Reshaping a minibinder against a Streptomycetaceae ATP-binding protein

The starting design is a 63-residue minibinder that lays two helices across a largely helical face of its target, an ATP-binding protein from Streptomycetaceae. All structures and changes in binding described here are computed predictions, not measurements.

Target sequence: MYAATATAPAAASPAPYATSGIPPAACTGEVACAWSLPHHPESAGTARRIARALLDVWGTDVDTADVVLLVVSELVTNALKHALPPVTLHLEQRTQSGALHIEVDDGGPTPEDRARAAGRDPEEHGRGSGIVALLATAHGERVLPRGAAHWADLPIAV

Starting binder sequence: MTYEEFSSILKKDFIDMFEFFYDFDIGDDKSRKNYEEDYDEDSSIMDRVIKRYKRELEERKKQ

The two are predicted to dock like this:
């Protein structure tokens, strides 16, 4: 179960940059962080800034960080384009497996997108599969009780 | 995958993402500036990733 909005600095009205600029001191080991994102186009940029701040705390090399930021942008943008709120970004450093996990949870497809998908081959629906498929070690989605999660794993340079 | 195929896929996805942002009516100067900075940042990141992939392909050919 993902209750990310209850643990993220959501709705408390601090600017997302302010919360992303003060990462938890508990960002050691397999730390997982979650952030609630407004459902509007600027949230892709906000998500990148959150991710960049956390990657800096984790000491992620620049080349890996660039790939993470593109994947974050793609996953968040796809949620904004095709899915209902709430939109939640999860970042988890899984040092034991050597992976950085990026996940965006959403409220499921919009009625407009469901109607479009019903009239098309389901396999033609390209929710960021191009960039994510090219850059991620693994990626996929999960059905949630009230939405979906779309995720990607990237290798960590330690 | 060739450099041209890799570059084409990334650029296509970037254009699709940009069209989403462009379709919003950005009515105030602060929001417009934020949008333009986000576009420039994403484009710069994409360019670096594409250039790195090209270098990786060149190194593989030398082996």
């Amino acid at each position: 179960m993902y209750a990310a909005t209850a643990t993220a600095p959501a709705a408390a009205s601090p600017a997302p940059y302010a919360t992303s600029g003060i990462p938890p001191a508990a960002c050691t080991g397999e730390v997982a962080c979650a952030w609630s994102l407004p459902h509007h186009p600027e949230s892709a940029g906000t998500a990148r800034r959150i991710a960049r701040a956390l990657l800096d705390v984790w000491g992620t090399d620049v080349d890996t960080a660039d790939v993470v930021l593109l994947v974050v942008s793609e996953l968040v943008t796809n949620a904004l384009k095709h899915a209902l709120p709430p939109v939640t970004l999860h970042l988890e450093q899984r040092t034991q497996s050597g992976a950085l996990h990026i996940e965006v949870d959403d409220g499921g497809p919009t009625p407009e997108d469901r109607a479009r998908a019903a009239g098309r081959d389901p396999e033609e629906h390209g929710r960021g599969s191009g960039i994510v498929a090219l850059l991620a070690t693994a990626h996929g989605e999960r059905v949630l009780p009230r939405g979906a999660a779309h995720w990607a794993d990237l290798p960590i340079a330690v | 995958m060739t450099y041209e195929e890799f570059s084409s896929i990334l650029k296509k996805d970037f254009i699709d993402m940009f069209e989403f942002f462009y379709d919003f009516d950005i009515g105030d100067d602060k929001s417009r500036k934020n949008y333009e900075e986000d576009y420039d940042e994403d484009s710069s990141i994409m360019d670096r990733v594409i250039k790195r992939y090209k270098r990786e392909l060149e190194e593989r050919k030398k082996q």

The binder's first helix is mostly hydrophobic at the interface, covering target Ile131, Leu134 and Leu135 at one end and target Pro41 at the other. Its second helix rests on target Leu69 and Leu70, flanked by salt bridges. Below, target residues are labelled as such, and all others belong to the binder.

Round 1 puts asparagine in place of Asp13, which touches target Ile131 near target Glu74, and tryptophan in place of Phe20, which lies against target Pro41, Leu80 and Lys81. Introduced into the starting design, the pair produces a predicted gain in binding and is kept. Trp20 has the same partners, while Asn13 touches target Gly130 and Ile131 but loses a hydrogen bond to the latter's backbone. Removing a negative charge beside target Glu74 plausibly helps, though neither mutation is tested alone.

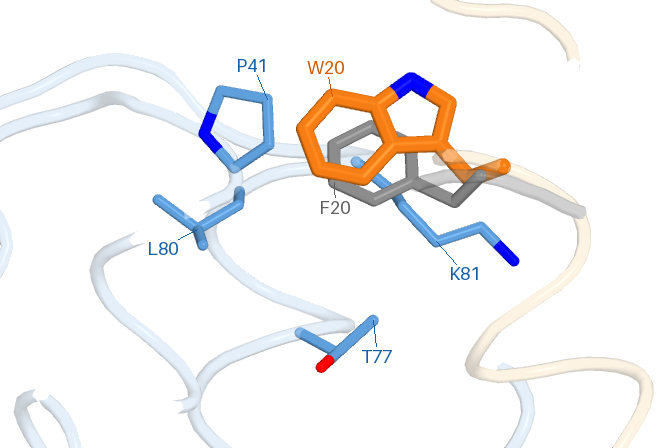
Tryptophan (orange) in place of Phe20 (gray), with target Pro41, Thr77, Leu80 and Lys81 (blue). The close-ups each come from a single predicted structure, whose polar contacts are dashed; some don't hold up in repeat predictions, and the text doesn't count them.

Round 2 tries isoleucine in place of Met1, which touches target Leu134, and serine in place of Asn13, next to target Gly130 and Ile131. If both are introduced, the predicted verdict for binding is impairment, so they are dropped. Ile1 retains its partner, but Ser13 reaches only target Ile131, and Leu10 loses target Leu70 and Ile131. Looser hydrophobic packing may be the cost.

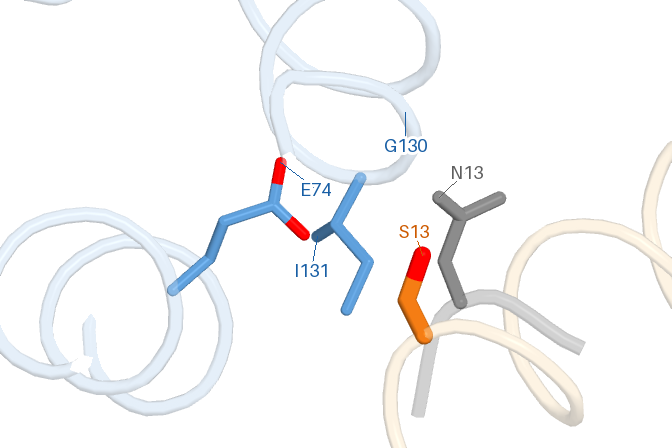
Serine in place of Asn13, with target Glu74, Gly130 and Ile131.

Round 3 pairs serine in place of Asn13 with leucine in place of Asp42, which forms a salt bridge with target Arg48. This binder is predicted to outbind the best design so far and replaces it. Ser13 hydrogen-bonds to target Glu74, and Leu42 settles against target Arg48, Leu70 and Ser73. Since serine also appeared in a losing pair, leucine is the likelier contributor, perhaps because an uncharged side chain is easier to bury here.

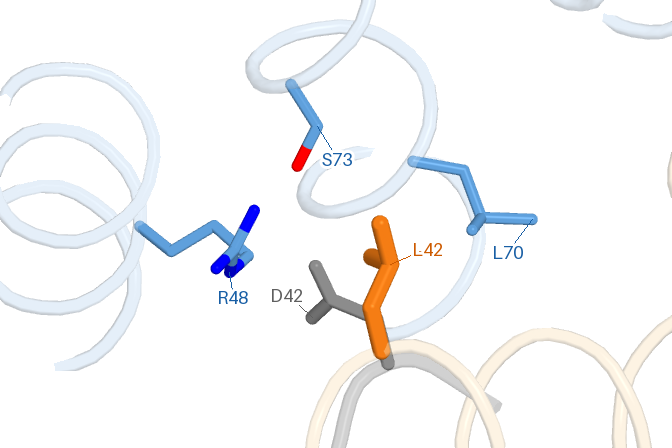
Leucine in place of Asp42, with target Arg48, Leu70 and Ser73.

Round 4 puts tyrosine in place of Phe21, which touches target Pro41 and Ala44, and proline in place of the new Leu42. Together they produce a loss in predicted binding and are discarded. Tyr21 hydrogen-bonds to the backbone of target Pro41, while Pro42 touches only target Arg48. Proline lacks the amide hydrogen a helix relies on, making it the natural suspect.

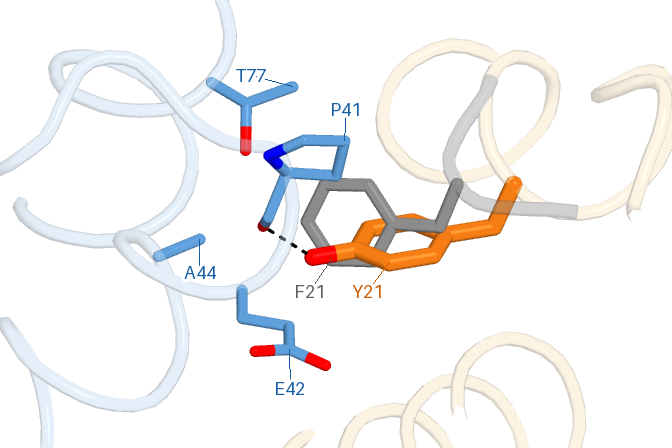
Tyrosine in place of Phe21, with target Pro41, Glu42 and Ala44.

Round 5 tries arginine in place of Lys30, which has no lasting target contact, and alanine in place of Ser31, which grazes target Glu42. The computed verdict for binding is essentially no change, and neither is kept. Neither new side chain engages the target, which probably explains the tie.

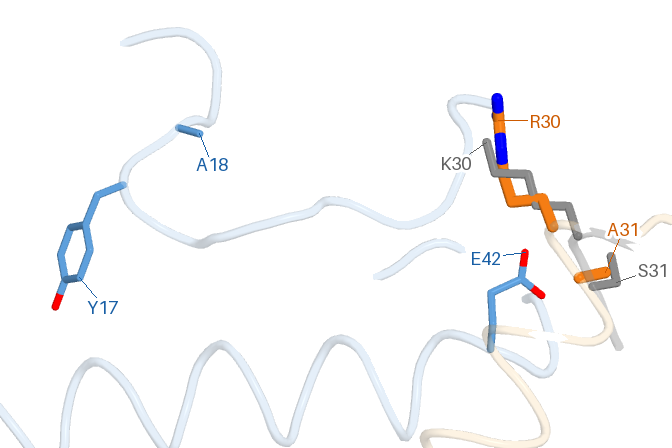
Alanine in place of Ser31 and arginine in place of Lys30, with target Tyr17, Ala18 and Glu42.

Round 6 puts methionine in place of both Phe18 and the loop residue Asp25, neither in regular contact with the target. The resulting binder is expected to outbind the best design so far, and both mutations stay. Met25 reaches target Pro41 and Glu42, while Met18 remains off the interface. Exchanging an acid for a nonpolar chain near target Glu42 may help, even as Leu42 slips from target Leu70 and Ser73.

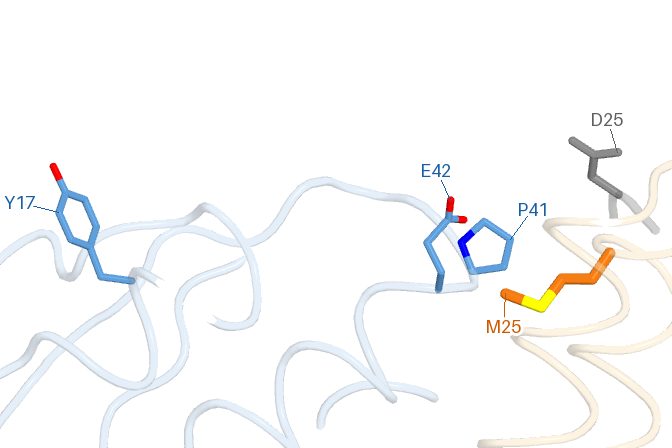
Methionine in place of Asp25, with target Tyr17, Pro41 and Glu42.

Round 7 brings leucine in place of Phe24, on target Pro41, and glutamine in place of Leu42, on target Arg48. They produce no net change in modelled binding and are set aside. Leu24 keeps its contact, and Gln42 hydrogen-bonds to target Arg48 and Ser73. Such bonds may only repay the cost of stripping water from polar groups.

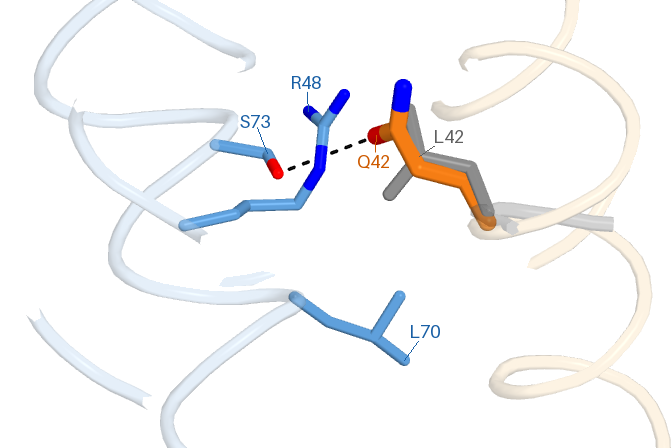
Glutamine in place of Leu42, with target Arg48, Leu70 and Ser73.

Round 8 puts tryptophan in place of Leu10, now touching target Leu134, and aspartate in place of Leu42, beside target Arg48. With both introduced, the predicted verdict is severe impairment, and they are rejected. The binder cannot be placed reliably, so there are no contacts to interpret. Excess bulk at position 10 and the restored charge could each contribute.

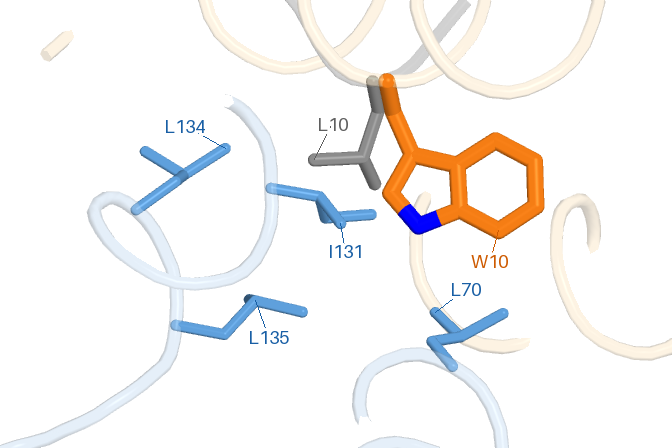
Tryptophan in place of Leu10, with target Leu70, Ile131, Leu134 and Leu135.

Round 9 tries threonine in place of Leu10, on target Leu134, and aspartate in place of Met17, on target Ser73 and Thr77. This binder roughly matches the best design so far in predicted binding and is not adopted. Thr10 touches target Ile131. Asp17 forms a salt bridge with target Lys81 but sits near target Glu74, so attraction and repulsion may cancel.

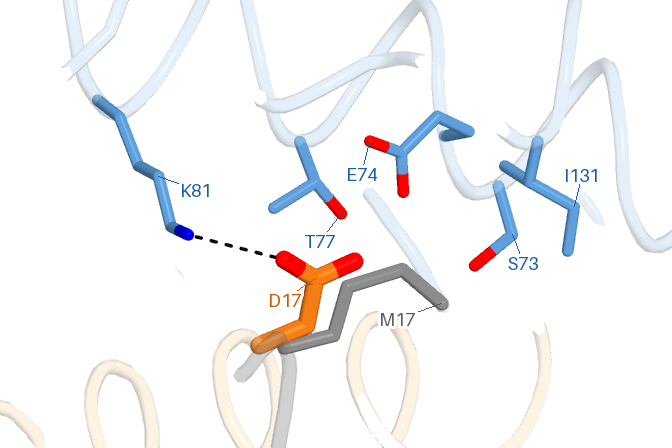
Aspartate in place of Met17, with target Glu74, Thr77 and Lys81.

Round 10 puts tyrosine in place of Ile9, against target Gly130 and Leu134, and asparagine in place of binder Arg48, which pairs with target Asp66. They produce no net change in computed binding and are left behind. Tyr9 covers the same residues, while Asn48 only brushes target Asp66. That salt bridge seems dispensable, unless tyrosine compensates.

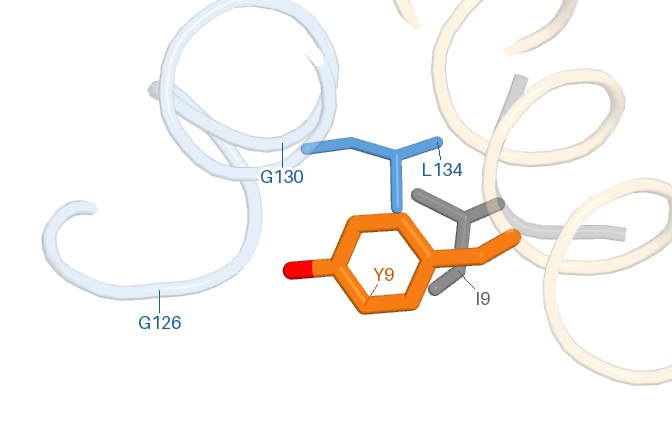
Tyrosine in place of Ile9, with target Gly130 and Leu134.

Round 11 brings isoleucine in place of Leu10, on target Leu134, and aspartate in place of Glu41, which bridges target Arg48 and Arg52. If both are introduced, the predicted verdict for binding is improvement, so they carry forward. Ile10 touches target Ile131 and Leu134, Asp41 preserves both salt bridges, and Ser13 regains a hydrogen bond to target Glu74 lost in round 6. A closer fit seems likely, though either mutation could be responsible.

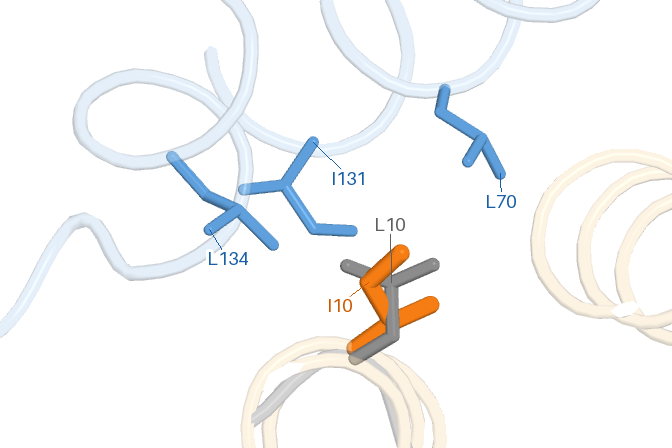
Isoleucine in place of Leu10, with target Leu70, Ile131 and Leu134.

Round 12 tries glutamate in place of Asp38, which pairs with target Arg48, and alanine in place of Arg60, off the interface. This binder is predicted to match the best design so far, which stands. Glu38 makes the same salt bridge and Ala60 finds no partner, so the interface apparently changes little.

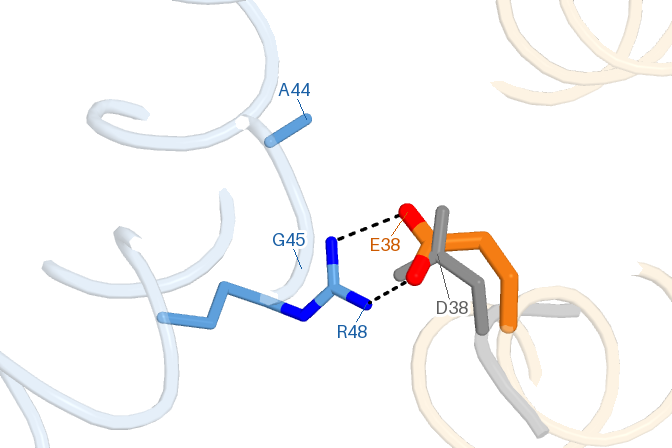
Glutamate in place of Asp38, with target Ala44, Gly45 and Arg48.

Round 13 repeats glutamate in place of Asp38, adding glutamate in place of Asp29, which has no stable target partner. The pair produces no net change in predicted binding and is dropped. Glu29 stays uninvolved and Glu38 again pairs with target Arg48, suggesting that either acid serves.

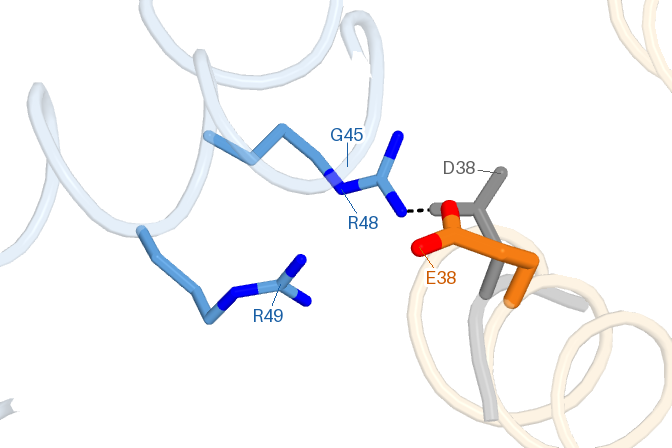
Glutamate in place of Asp38, with target Gly45, Arg48 and Arg49.

Round 14 puts alanine in place of Trp20, which spans target Pro41, Thr77, Leu80 and Lys81, and tyrosine in place of Asp41, partner to target Arg48 and Arg52. The computed verdict for binding is little or no change, and neither is retained. Both new residues merely skim the target. Some neighbouring contacts shift, but they do not explain why so much can be lost so cheaply.

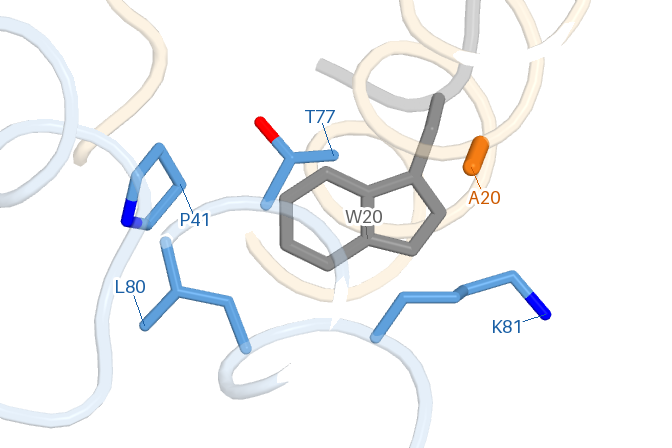
Alanine in place of Trp20, with target Pro41, Thr77, Leu80 and Lys81.

Round 15 tries tryptophan in place of Ile10, on target Ile131 and Leu134, and tyrosine in place of Trp20, on the patch around target Leu80. This binder is predicted to underperform the best design so far by a wide margin and is rejected. Tyr20 hydrogen-bonds to the backbone of target Leu80. Trp10 adds target Leu70 and Leu135, but Phe6 loses target Leu135 and Ile9 loses target Leu134. Both designs with Trp10 fare badly, suggesting that it crowds its neighbours, though it is never tested alone.

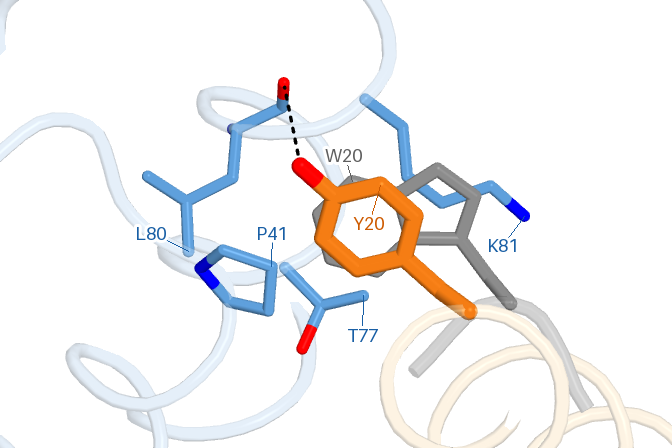
Tyrosine in place of Trp20, with target Pro41, Leu80 and Lys81.

Round 16 puts histidine in place of Phe24, on target Pro41, and methionine in place of Ile45, on target Asp66, Leu69 and Leu70. They produce no net change in modelled binding and are not kept. Each inherits its predecessor's partners, so these sites appear to accept more than one shape.

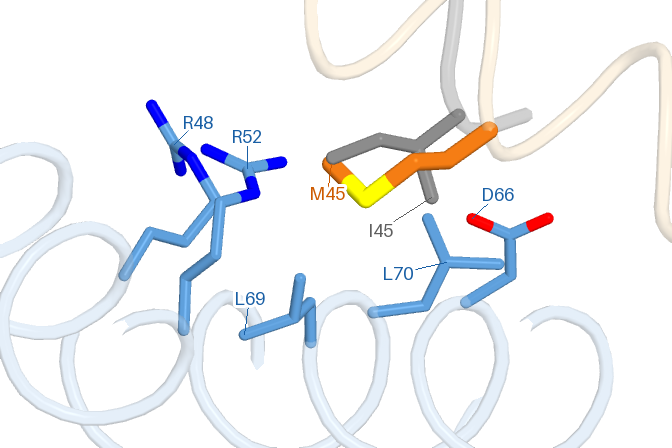
Methionine in place of Ile45, with target Asp66, Leu69 and Leu70.

Round 17 combines tyrosine in place of Ile9, on target Gly130 and Leu134, with methionine in place of binder Arg52, which forms a salt bridge with target Asp63. The predicted verdict for binding is impairment, and both are discarded. Tyr9 keeps its partners, while Met52 touches target Asp63 and Val67 without the bridge. Since Tyr9 was tolerated in round 10, the lost polar interaction is the likelier cause.

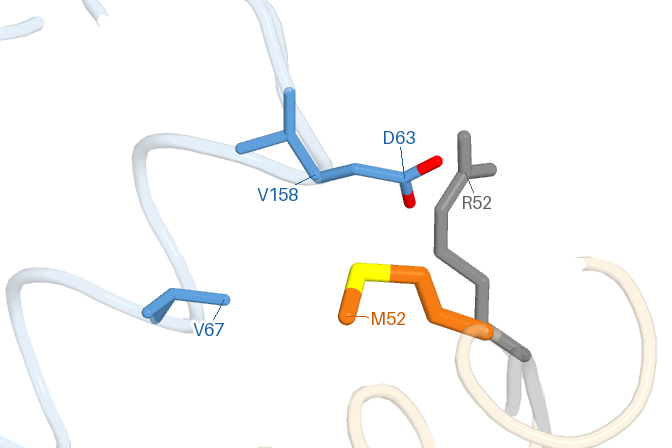
Methionine in place of binder Arg52, with target Asp63 and Val67.

Round 18 tries phenylalanine in place of Leu42, on target Arg48, and lysine in place of binder Arg48, paired with target Asp66. This binder is expected to match the best design so far, which stays. Lys48 preserves the salt bridge, and Phe42 additionally reaches target Leu70, Ser73 and Ile131. The wider coverage brings no evident benefit, for reasons the contacts do not reveal.

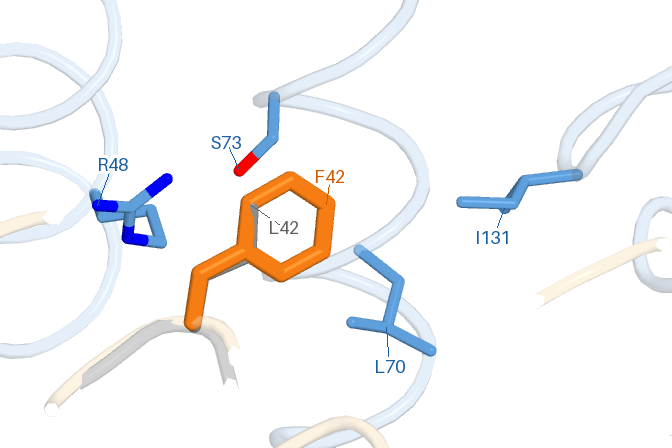
Phenylalanine in place of Leu42, with target Arg48, Leu70, Ser73 and Ile131.

Round 19 puts asparagine in place of Asp38 and glutamine in place of binder Arg52, which pair with target Arg48 and Asp63 respectively. They produce no net change in predicted binding and are not adopted. Asn38 hydrogen-bonds to target Arg48, and Gln52 to the backbone of target Asp63. Neutral hydrogen bonds can apparently stand in for these salt bridges.

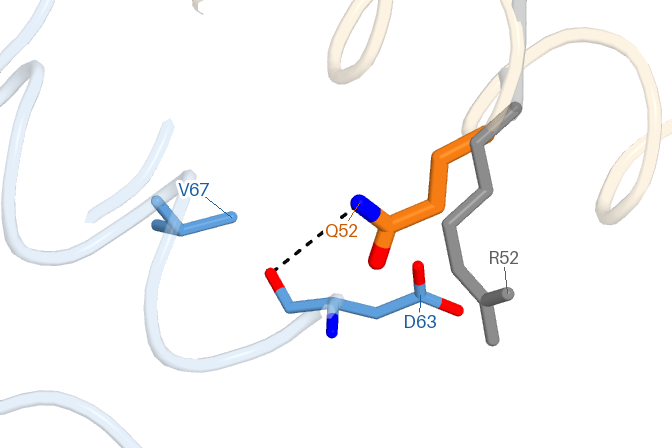
Glutamine in place of binder Arg52, with target Asp63 and Val67.

The best design overall comes from round 11. It carries Ile10, Ser13, Met18, Trp20, Met25, Asp41 and Leu42, has a confidently modelled interface, and is predicted to bind far better than the start.

Final binder sequence: MTYEEFSSIIKKSFIDMMEWFYDFMIGDDKSRKNYEEDYDDLSSIMDRVIKRYKRELEERKKQ

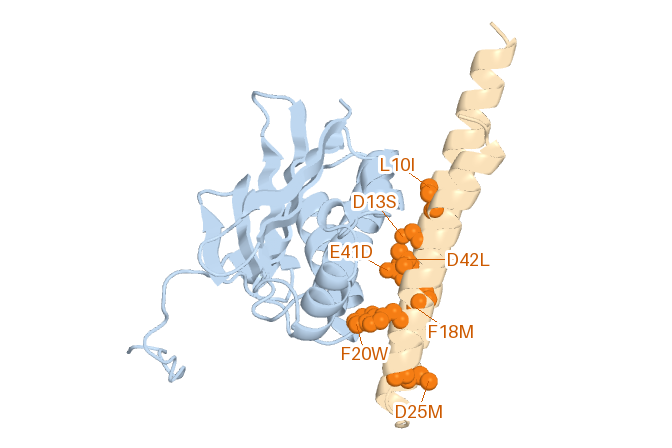
The final complex, with the target pale blue, the binder pale orange and the changed side chains as orange spheres.

Against this target, the predictions favor hydrophobic side chains at binder positions 6, 9 and 10 over target Ile131, Leu134 and Leu135, with a moderate size at 10. They favor a small, neutral polar residue at 13 beside target Glu74, and an uncharged, helix-compatible one at 42. Met17, Trp20, Phe21 and Phe24 cover the surface from target Thr77 to target Pro41, although a large ring at 20 appears optional. Methionines at 18 and 25 are favored as a pair, yet neither holds a steady contact in the final complex.

Along the second helix, the favored design has nonpolar residues at 45 and 49 on target Leu70, acids at 38 and 41 facing target Arg48, and bases at binder 48 and 52 facing target Asp66 and Asp63. Individual salt bridges seem replaceable, though position 52 appears to need a polar group. Judging from paired mutations, the predictions argue against tryptophan at 10, aspartate at 13, proline or aspartate at 42, and methionine at 52.